Binder swaps against an RNA polymerase sigma-70 factor

The target is an RNA polymerase sigma-70 factor (ECF subfamily) from Bacteroidota.

Target sequence: MDGDRHAATLLVRRTEKLVAQIVFKMLGNHPDRKDLTQDIYLKTFRYLPRFRFQCKLSTWVAQISYTTCLDHLQKYRLELITISTGDELSLGNTCSQEISGDIPDASQLLSIKERSEILEKLSTTLPPVYRTLITLFHKEELSVEEIRDITGLPVGTVKNYLFRARKVLKESLLNHYSKEDL
Starting binder, a minibinder: MSYFEIEDKLLELLRSINDPKEKERLLQMIRDQLASEDDHEREVDRKLAEAAKRGDEEAIARIHAEAEDQFEKFLDEEKNLPRDFREEVARR

In silico complex, binder last:
Amino acid sequence: MDGDRHAATLLVRRTEKLVAQIVFKMLGNHPDRKDLTQDIYLKTFRYLPRFRFQCKLSTWVAQISYTTCLDHLQKYRLELITISTGDELSLGNTCSQEISGDIPDASQLLSIKERSEILEKLSTTLPPVYRTLITLFHKEELSVEEIRDITGLPVGTVKNYLFRARKVLKESLLNHYSKEDL
Amino acid sequence: MSYFEIEDKLLELLRSINDPKEKERLLQMIRDQLASEDDHEREVDRKLAEAAKRGDEEAIARIHAEAEDQFEKFLDEEKNLPRDFREEVARR
């Protein structure tokens, strides 16, 4: 197993950005992110001898990352629900609560950077799965089939979730500008 | 950010409007689009729930395919919304 240490370092270097994106989009600023990232790589290396090369290695690591995060969210659901957070993973769970006070008035001159910051803040109102799917599809430029392989969601469901995520963003944008008039 | 291109263009347009009447018109066009999307989603959810209750996997696949076609049409309408708004304002 001596060559495995070098291969392990290379694997981590090649996958760490994608793993971090999945963990951050699924959990947000949850304090367990570092521990969960360690758990993801422990599982990756435990199962690596059984990897059959039927997909990209990065896709396979992303699958482990997604399922590990999902399992973690399910275990914490009882505590998070009782704290009144709106982060649920059910279909049609739309976060209607606005990000308080941080979005600039629409009458202000905005740079491209300022607009990106507004859109990023609005995206934090999405349910974790929706945030993750948007990131995988648009930022990481993965195909719907790769996202199916990572998440286990059928292709039709992935497309439906992406459409709903965009709709939630429009609702948040509309609500922000409507409240600014009141 | 590039992966929210359509939303970024709508935000840019909203920011560029100084006339409150024109701004409210654009907000109303967005509301109308959202209402159409909500109606479609409710119908899709109703159909999916009924098909799932009776275990009809063929109906579930067909409903997803039909919904996908309609999603493409909604995306095209959303993409063209800034142009459609500007054309409406120019006619007045």
């Amino acid at each position: 197993m001596d060559g495995d240490r070098h291969a392990a370092t290379l694997l981590v270097r090649r996958t760490e950005k994608l793993v971090a994106q999945i963990v951050f989009k699924m959990l947000g600023n949850h304090p367990d992110r570092k521990d969960l990232t360690q758990d993801i790589y422990l599982k990756t290396f435990r199962y690596l001898p059984r990897f059959r090369f039927q997909c990209k290695l990065s896709t396979w690591v992303a699958q482990i990352s997604y399922t590990t995060c999902l399992d973690h969210l399910q275990k914490y659901r009882l505590e998070l629900i009782t704290i009144s957070t709106g982060d649920e993973l059910s279909l049609g769970n739309t976060c209607s609560q606005e990000i308080s006070g941080d979005i600039p008035d629409a009458s202000q001159l905005l740079s491209i950077k300022e607009r990106s910051e507004i859109l990023e803040k609005l995206s934090t109102t999405l349910p974790p799965v929706y945030r993750t799917l948007i990131t995988l599809f648009h930022k990481e430029e993965l195909s719907v089939e790769e996202i199916r392989d990572i998440t286990g969601l059928p292709v039709g469901t992935v497309k439906n979730y992406l459409f709903r995520a965009r709709k939630v963003l429009k609702e948040s944008l509309l609500n922000h500008y409507s409240k600014e008039d009141l | 950010m590039s992966y929210f291109e359509i939303e970024d263009k709508l935000l840019e347009l909203l920011r560029s409007i100084n006339d409150p009447k024109e701004k409210e018109r654009l907000l109303q066009m967005i509301r109308d689009q959202l209402a159409s999307e909500d109606d479609h989603e409710r119908e899709v959810d109703r159909k999916l729930a009924e098909a799932a209750k009776r275990g009809d996997e063929e109906a579930i696949a067909r409903i997803h395919a039909e919904a996908e076609d309609q999603f493409e049409k909604f995306l095209d309408e959303e993409k063209n919304l800034p142009r459609d708004f500007r054309e409406e304002v120019a006619r007045r």

Every structure and outcome below is computed by a structural model, not measured; treat them as likely but untested predictions.

1. Q: The starting design is the first parent. Does L34N/E68R improve complementarity at the interface with the target?
A: No, predicted binding worsens, and by a lot; the parent stays. In the parent, Leu34 on binder helix 2 packs against the target's Lys167, Lys170, Glu171 and Leu174, while Glu68 on helix 3 forms a salt bridge with the target's Lys159. With both swaps the model finds no placement it trusts, so no new contacts can be read. One likely factor is that Arg68 would set a positive charge against Lys159, though the round cannot separate the two swaps.

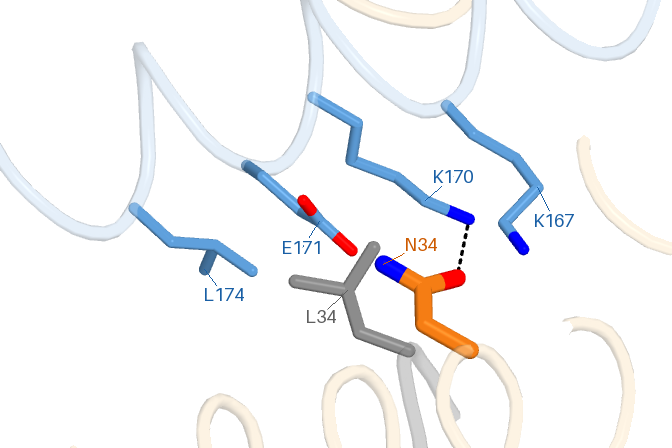
Close-up of L34N, with the old side chain in gray, the new one in orange and the target's Lys167, Lys170, Glu171 and Leu174 in blue. Throughout, dashed lines are the polar contacts of just the one model drawn; a bond that most other predictions lack is treated as absent in the text.

2. Q: Does R31E/L75K make this binder a better binder?
A: No, a much worse one, by prediction, and the parent is kept. Arg31, on helix 2, packs on the target's Leu174 and hydrogen-bonds to its Ser178. Leu75, on helix 3, only grazes the target's Arg166. The changed binder has no reliable modelled position on the target. Lys75 would bring a positive charge near Arg166, which may hurt, but Glu31 changes at the same time and could matter as much.

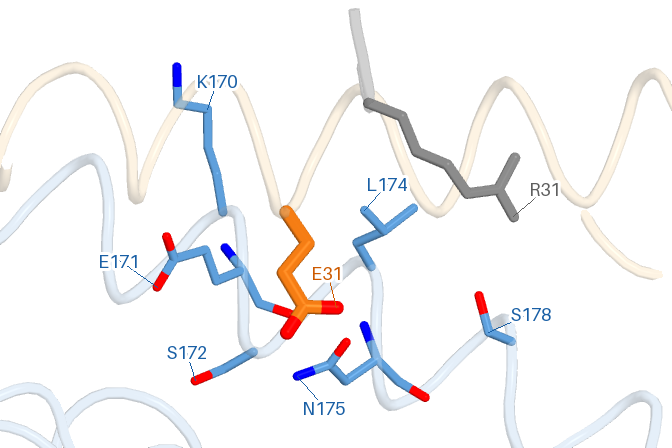
Close-up of R31E, with the variant laid onto the earlier design's pose and the target's Lys170, Glu171, Ser172, Leu174, Asn175 and Ser178 drawn.

3. Q: I was wondering whether you might tell me if the M1S/R15A change makes this binder a weaker binder of the target.
A: Not weaker; stronger, in fact, according to the model. Both swaps go forward into a new parent. Met1, in the leading loop, had packed on the target's Ser116 and Glu120, and Ser1 keeps no steady contact. Arg15, on helix 1, had packed on the target's Leu110, and Ala15 makes only slight contact with its Tyr177. Contacts are lost at both positions, so they do not explain the gain.

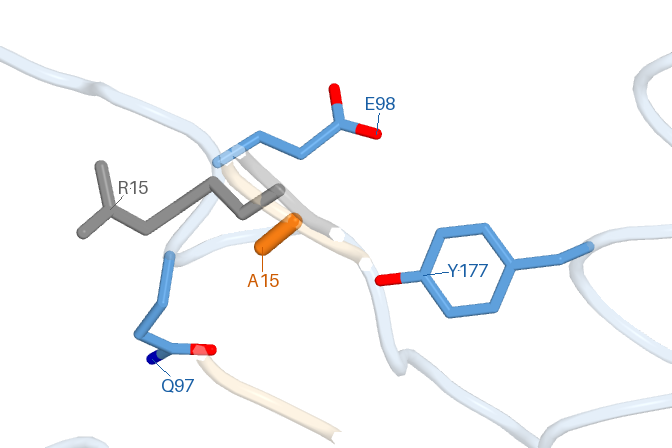
Close-up of R15A, with the old binder laid onto the new pose and the target's Gln97, Glu98 and Tyr177 drawn.

4. Q: Frankly, is L11I/E68Q bad news for binding?
A: Yes, predicted binding suffers badly, and the parent is unchanged. Leu11, on helix 1, packs on the target's Ile118; Glu68, on helix 3, pairs with its Lys159. The model cannot place the new version with confidence. Gln68 is uncharged and so cannot keep the salt bridge to Lys159, a plausible part of the loss. The effect of Ile11 cannot be told apart from it.

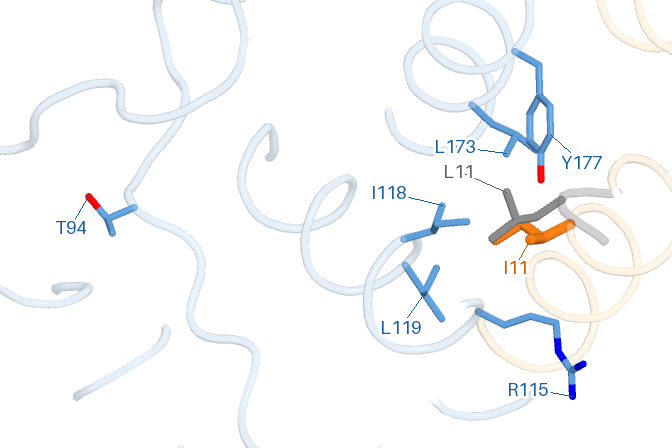
Close-up of L11I, with the target's Thr94, Arg115, Ile118, Leu119, Leu173 and Tyr177 drawn.

5. Q: If the binder carried Y3M/L11A, would its binding to the target get stronger?
A: No, it would weaken sharply instead, the model predicts. The parent holds. In this parent Tyr3, in the leading loop, lies only lightly against the target's His138 and Arg166, while Leu11 on helix 1 packs on its Ile118. Once both change, no dependable pose remains. Ala11 is much smaller and would probably fill less of the space beside Ile118, but Met3 arrives with it, so the blame stays shared.

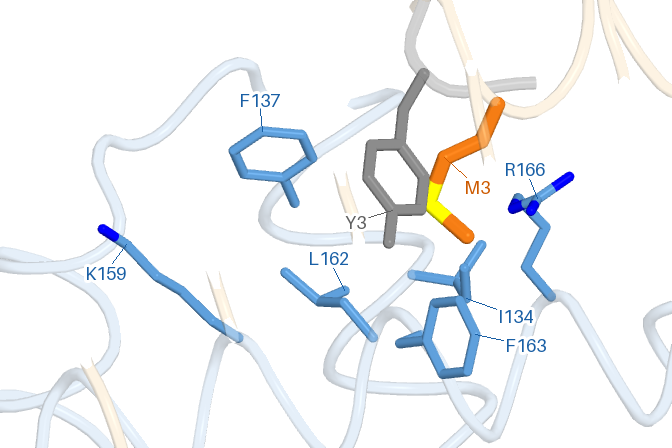
Close-up of Y3M, with the target's Ile134, Phe137, Lys159, Leu162, Phe163 and Arg166 drawn.

6. Q: What is the expected binding outcome of D8I/L34V?
A: Probably improved binding, and both swaps are carried into a new parent. Asp8, on helix 1, had a salt bridge with the target's Arg115; Ile8 gives that up and packs on Leu119. On helix 2, Val34 keeps the contacts Leu34 had with the target's Lys167, Lys170 and Glu171. In the leading loop, the backbone of Ser1 now hydrogen-bonds to the target's His138, and that of Tyr3 to His138 and Arg166. A greasy side chain beside Leu119 may help, though the swaps were not tested apart.

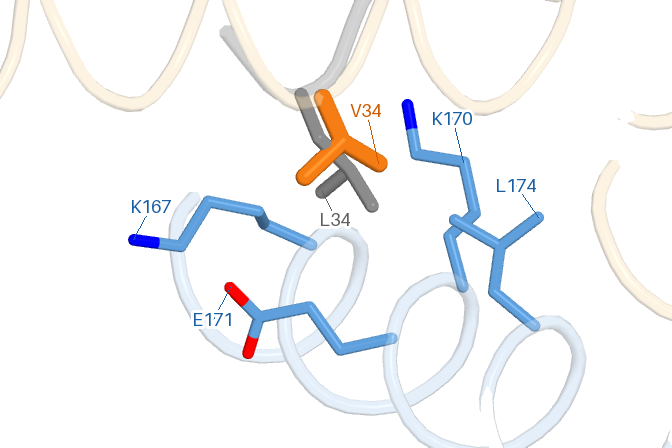
Close-up of L34V, with the target's Lys167, Lys170, Glu171 and Leu174 drawn.

7. Q: Does R31M/E68D improve complementarity at the interface with the target?
A: No, predicted binding worsens greatly, and the parent remains. Yet the swapped positions look much the same: Met31 on helix 2 still packs on the target's Leu174, and Asp68 on helix 3 still pairs with Lys159. The losses lie in the leading loop, where the backbones of Ser1 and Tyr3 drop their hydrogen bonds to the target's His138 and Tyr3 leaves Phe137. Leu11, Glu12 and Glu41 gain packing on the target's Tyr177, Arg115 and Lys167. Nothing at the swapped positions explains so large a drop.

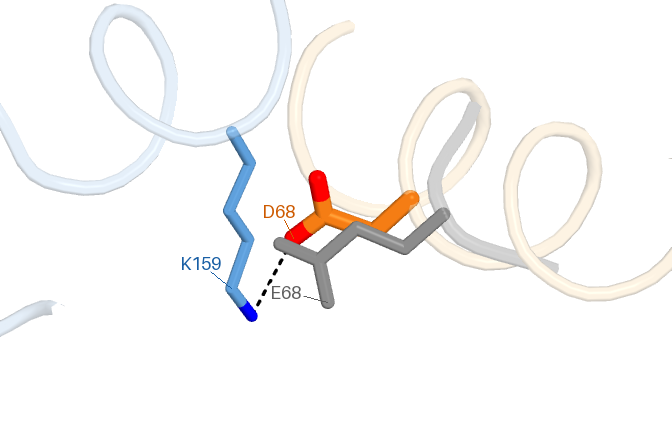
Close-up of E68D, with the target's Lys159 drawn.

8. Q: Does Y3L/F4Y make this binder a better binder?
A: No, a worse one, in the model's estimate, so the parent stands. Both residues sit in the leading loop. Tyr3 had packed on the target's Ile134, Phe137, His138, Leu162 and Arg166, with its side chain hydrogen-bonded to the backbone of Leu162; Leu3 keeps only Ile134 and His138. Phe4 had filled a mostly greasy pocket, and Tyr4 no longer packs on the target's Leu126, Ile134, Ala165 or Arg166. Leu has no hydroxyl to replace Tyr3's side-chain hydrogen bond, which may be part of the cost.

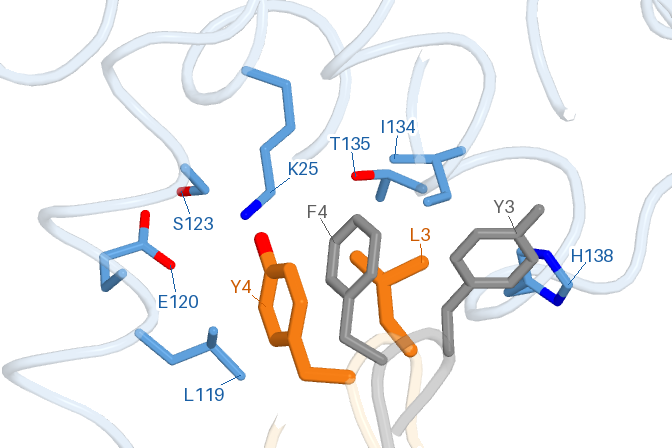
Close-up of Y3L and F4Y, with the target's Lys25, Leu119, Glu120, Ser123, Ile134, Thr135 and His138 drawn.

9. Q: Would you say that F4Y/S16T makes this a weaker binder of the target?
A: Yes, a weaker binder, by prediction, and the parent is retained. Tyr4, in the loop, holds on to the target's Leu119, Ile134, Arg166 and Leu169 but loses Leu126 and Ala165. Next to it, Tyr3 loses its packing on Ile134 and Leu162 and its hydrogen bond to the Leu162 backbone. On helix 1, position 16 grazes the target's Ala106 before and after. The added hydroxyl of Tyr4 probably sits poorly in a greasy pocket, although S16T is not ruled out.

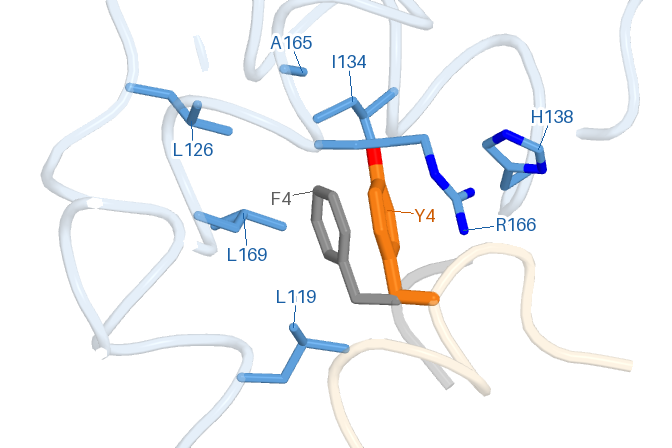
Close-up of F4Y, with the target's Leu119, Leu126, Ile134, His138, Ala165, Arg166 and Leu169 drawn.

10. Q: Is E7K/I8A bad news for binding?
A: Yes, predicted binding falls steeply, and neither swap is kept. Both positions are on helix 1. Glu7 had a salt bridge with the target's Arg166; Lys7 packs on Leu119 and Leu173 instead. Ile8 had packed on Leu119, and Ala8 has only faint contact there and with Arg115 and Ser116. The whole binder also settles differently. Lys7 shares Arg166's positive charge, so it cannot replace the lost pairing, a likely contributor alongside the smaller Ala8.

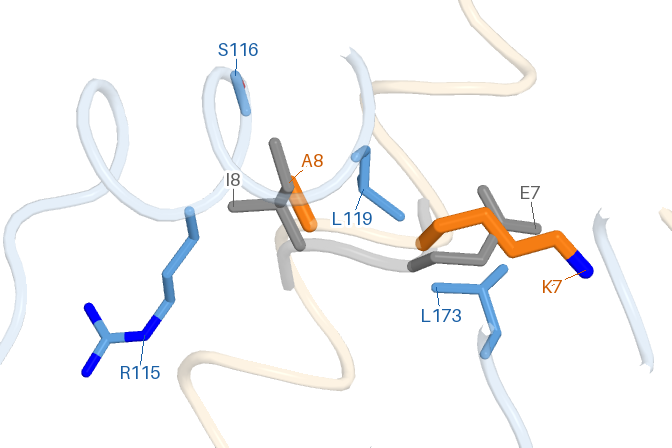
Close-up of E7K and I8A, with the old binder laid onto the new pose and the target's Arg115, Ser116, Leu119 and Leu173 drawn.

11. Q: If the binder carried A15N/K23I, would its binding to the target get stronger?
A: No, it would become far weaker, the model expects, and the parent is unaltered. Ala15, on helix 1, brushes the target's Pro104, Asp105, Ala106 and Tyr177. Lys23, on helix 2, packs on Tyr177. The double change leaves the model without a convincing pose. These modest contacts do not account for such a large loss, and the swaps were not tried separately.

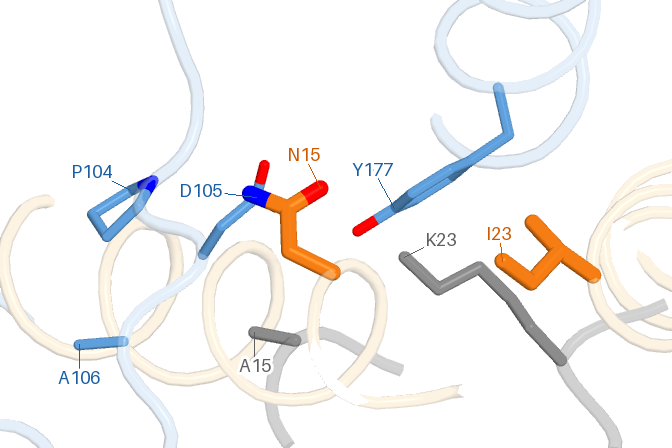
Close-up of A15N, with the variant laid onto the earlier design's pose and the target's Pro104, Asp105, Ala106 and Tyr177 drawn.

12. Q: What is the expected binding outcome of E24R/D45A?
A: Probably much diminished binding, so the parent carries on. Both residues are on helix 2. Glu24 sits near the target's Asp181, an unfavorable pairing of like charges, but Arg24 finds no steady partner. Asp45 had a salt bridge with the target's Arg164, and Ala45 touches nothing. The pose shifts, and the leading loop loses the Ser1 backbone hydrogen bond to His138 and Tyr3's packing on Ile134 and Phe137. Losing Asp45's charge may contribute, but the round does not isolate it.

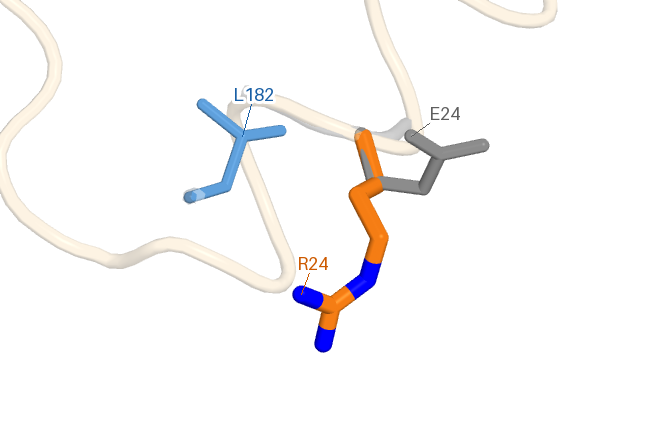
Close-up of E24R, with the old binder laid onto the new pose and the target's Leu182 drawn.

13. Q: Does S2H/I30F improve complementarity at the interface with the target?
A: No, predicted binding worsens by a wide margin, and the parent stays in place. Ser2, in the loop, had packed on the target's Leu119; His2 has no lasting contact. Ile30, on helix 2, had packed on Lys170 and Leu174, and Phe30 keeps only Leu174. The backbone hydrogen bonds from Ser1 and Tyr3 to His138 vanish, while Tyr3 gains one to Glu120. The bulkier Phe30 may fit less well, but His2 could equally be responsible.

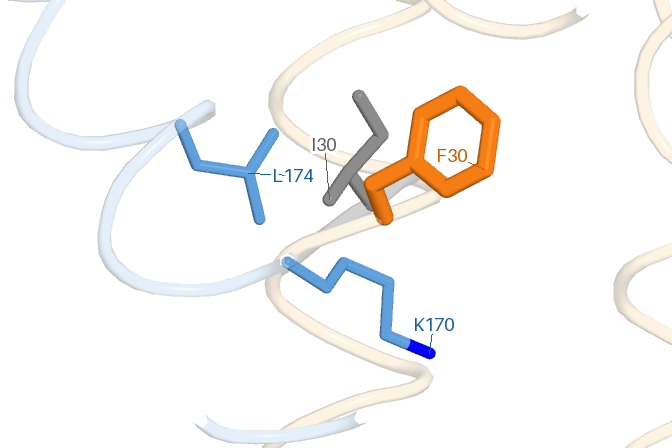
Close-up of I30F, with the target's Lys170 and Leu174 drawn.

14. Q: Does F4E/A15E make this binder a better binder?
A: No, a far worse one, the model predicts, and the parent is kept. Phe4, in the loop, packs among the target's Leu119, Leu126, Ile134, Ala165, Arg166 and Leu169. Ala15, on helix 1, lies lightly near Pro104, Asp105, Ala106 and Tyr177. With two Glu residues in their place, no trustworthy pose emerges. A charged side chain is a poor match for the greasy pocket at position 4, which probably matters, though A15E is not cleared.

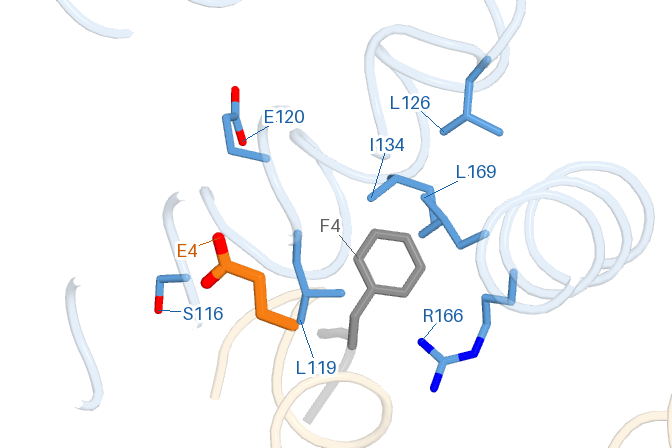
Close-up of F4E, with the target's Ser116, Leu119, Glu120, Leu126, Ile134, Arg166 and Leu169 drawn.

15. Q: Could you tell me whether V34A/E37L makes this binder a weaker binder of the target?
A: Yes, a much weaker binder, by the model's reckoning, and the parent survives. Both positions are on helix 2. Val34 packs on the target's Lys167, Lys170 and Glu171; Glu37 packs on Phe163 and Lys167 and has a salt bridge with Lys170. The new pair gives no pose worth reading. Leu37 cannot form that salt bridge, a plausible reason for some of the loss, while the smaller Ala34 may add to it.

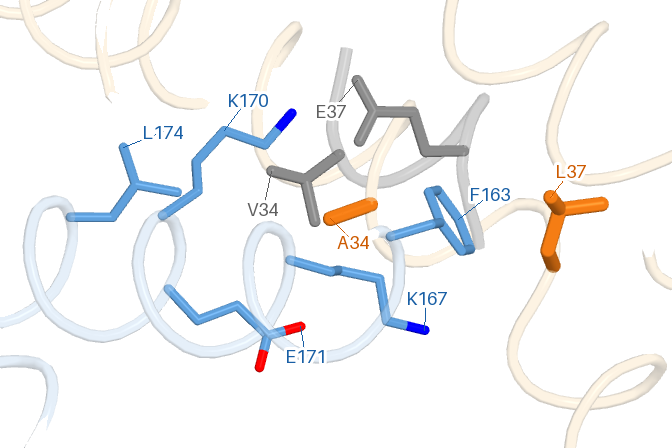
Close-up of V34A and E37L, with the target's Phe163, Lys167, Lys170, Glu171 and Leu174 drawn.

16. Q: Is Q33G/F71Y bad news for binding?
A: Yes, predicted binding suffers, and the parent is not replaced. Gln33, on helix 2, only skims the target's Lys170, and Gly33 loses even that. Phe71, on helix 3, packs on Asn160 and Phe163; Tyr71 keeps Phe163, leaves Asn160, and gains packing and a hydrogen bond with Arg166. Elsewhere, the Ser1 backbone hydrogen bond to His138 is lost, as is Glu12's packing on Leu110. The new hydrogen bond evidently does not make up the difference, and the contacts do not say which swap costs more.

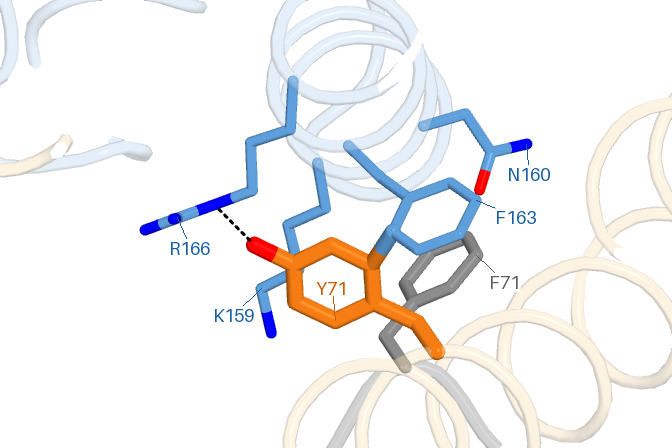
Close-up of F71Y, with the target's Lys159, Asn160, Phe163 and Arg166 drawn.

17. Q: If the binder carried I8F/E37Y, would its binding to the target get stronger?
A: No, it would weaken considerably instead, on the model's evidence, and the parent remains. Phe8, on helix 1, still packs on the target's Leu119 and adds Arg115. Tyr37, on helix 2, keeps Phe163 and Lys167 but loses the salt bridge with Lys170. The pose shifts, and the hydrogen bonds from Ser1 and Tyr3 to His138, and from Tyr3's side chain to the Leu162 backbone, disappear. Tyr37 lacks the charge to pair with Lys170, a likely but unproven contributor.

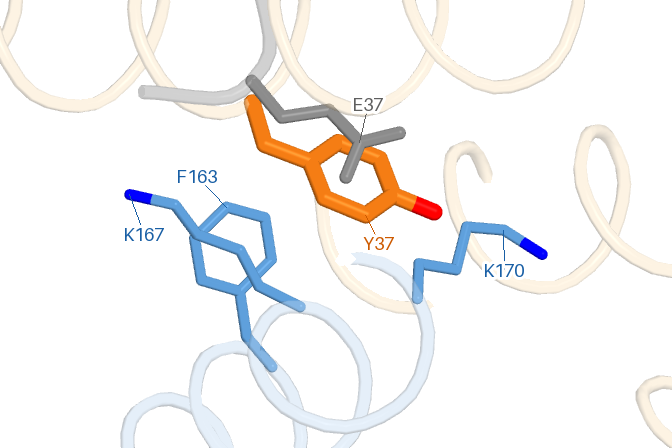
Close-up of E37Y, with the target's Phe163, Lys167 and Lys170 drawn.

18. Q: What is the expected binding outcome of Y3W/L11I?
A: Probably diminished binding, so the parent is left as it was. Trp3, in the loop, packs only on the target's Phe137 and Leu162, without Tyr3's hydrogen bonds to His138, Arg166 and the Leu162 backbone. Ile11, on helix 1, keeps Leu173 but loses Ile103 and Ile118. Phe4 also leaves Leu126. Trp is bulkier than Tyr and may not fit the same space, though Ile11 shares the round.

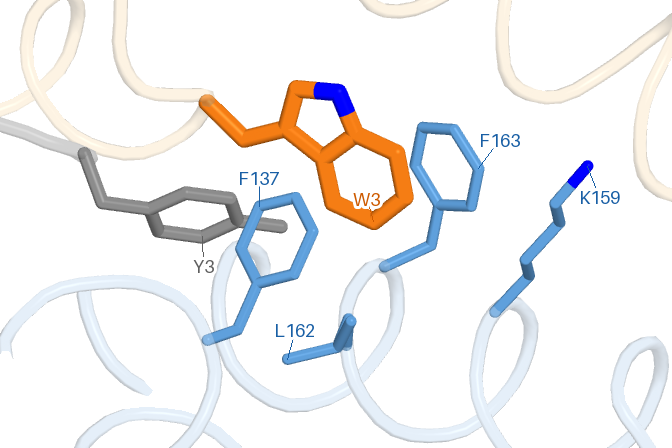
Close-up of Y3W, with the old binder laid onto the new pose and the target's Phe137, Lys159, Leu162 and Phe163 drawn.

The overall best is the parent formed in round 6: the starting design plus M1S, R15A, D8I and L34V. It is predicted to bind far better than the start.

Final binder sequence: SSYFEIEIKLLELLASINDPKEKERLLQMIRDQVASEDDHEREVDRKLAEAAKRGDEEAIARIHAEAEDQFEKFLDEEKNLPRDFREEVARR

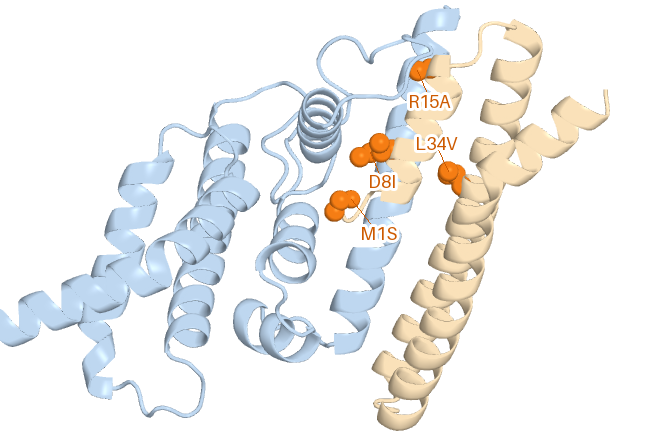
The whole final complex, with the target in pale blue, the binder in pale orange and the side chains that differ from the start as orange spheres.

What does this target want from a binder? The predictions favor an aromatic, nonpolar Phe4 in the pocket lined by the target's Leu119, Leu126, Ile134, Ala165 and Leu169; Tyr and Glu there both came with losses. They favor Tyr3 beside it, since Met, Leu and Trp all appeared in losing rounds. On helix 1 they favor greasy side chains at 8 and 11: Ile8 over Ala or Phe, and Leu11 over Ile or Ala. On helix 2, Val34 suits its place better than Ala in the rounds seen.

Around this core, the target offers many positive charges, and the predictions favor acids facing them: Glu7 toward Arg166, Glu37 toward Lys170, Asp45 toward Arg164 and Glu68 toward Lys159. Avoid reversing or removing those charges. But charge is not everything: Asp68 kept its salt bridge in a losing round, and Ile8 replaced a salt-bridging Asp in a winning one. Nearly all these lessons come from paired swaps, so they are leanings, not proofs for any single position.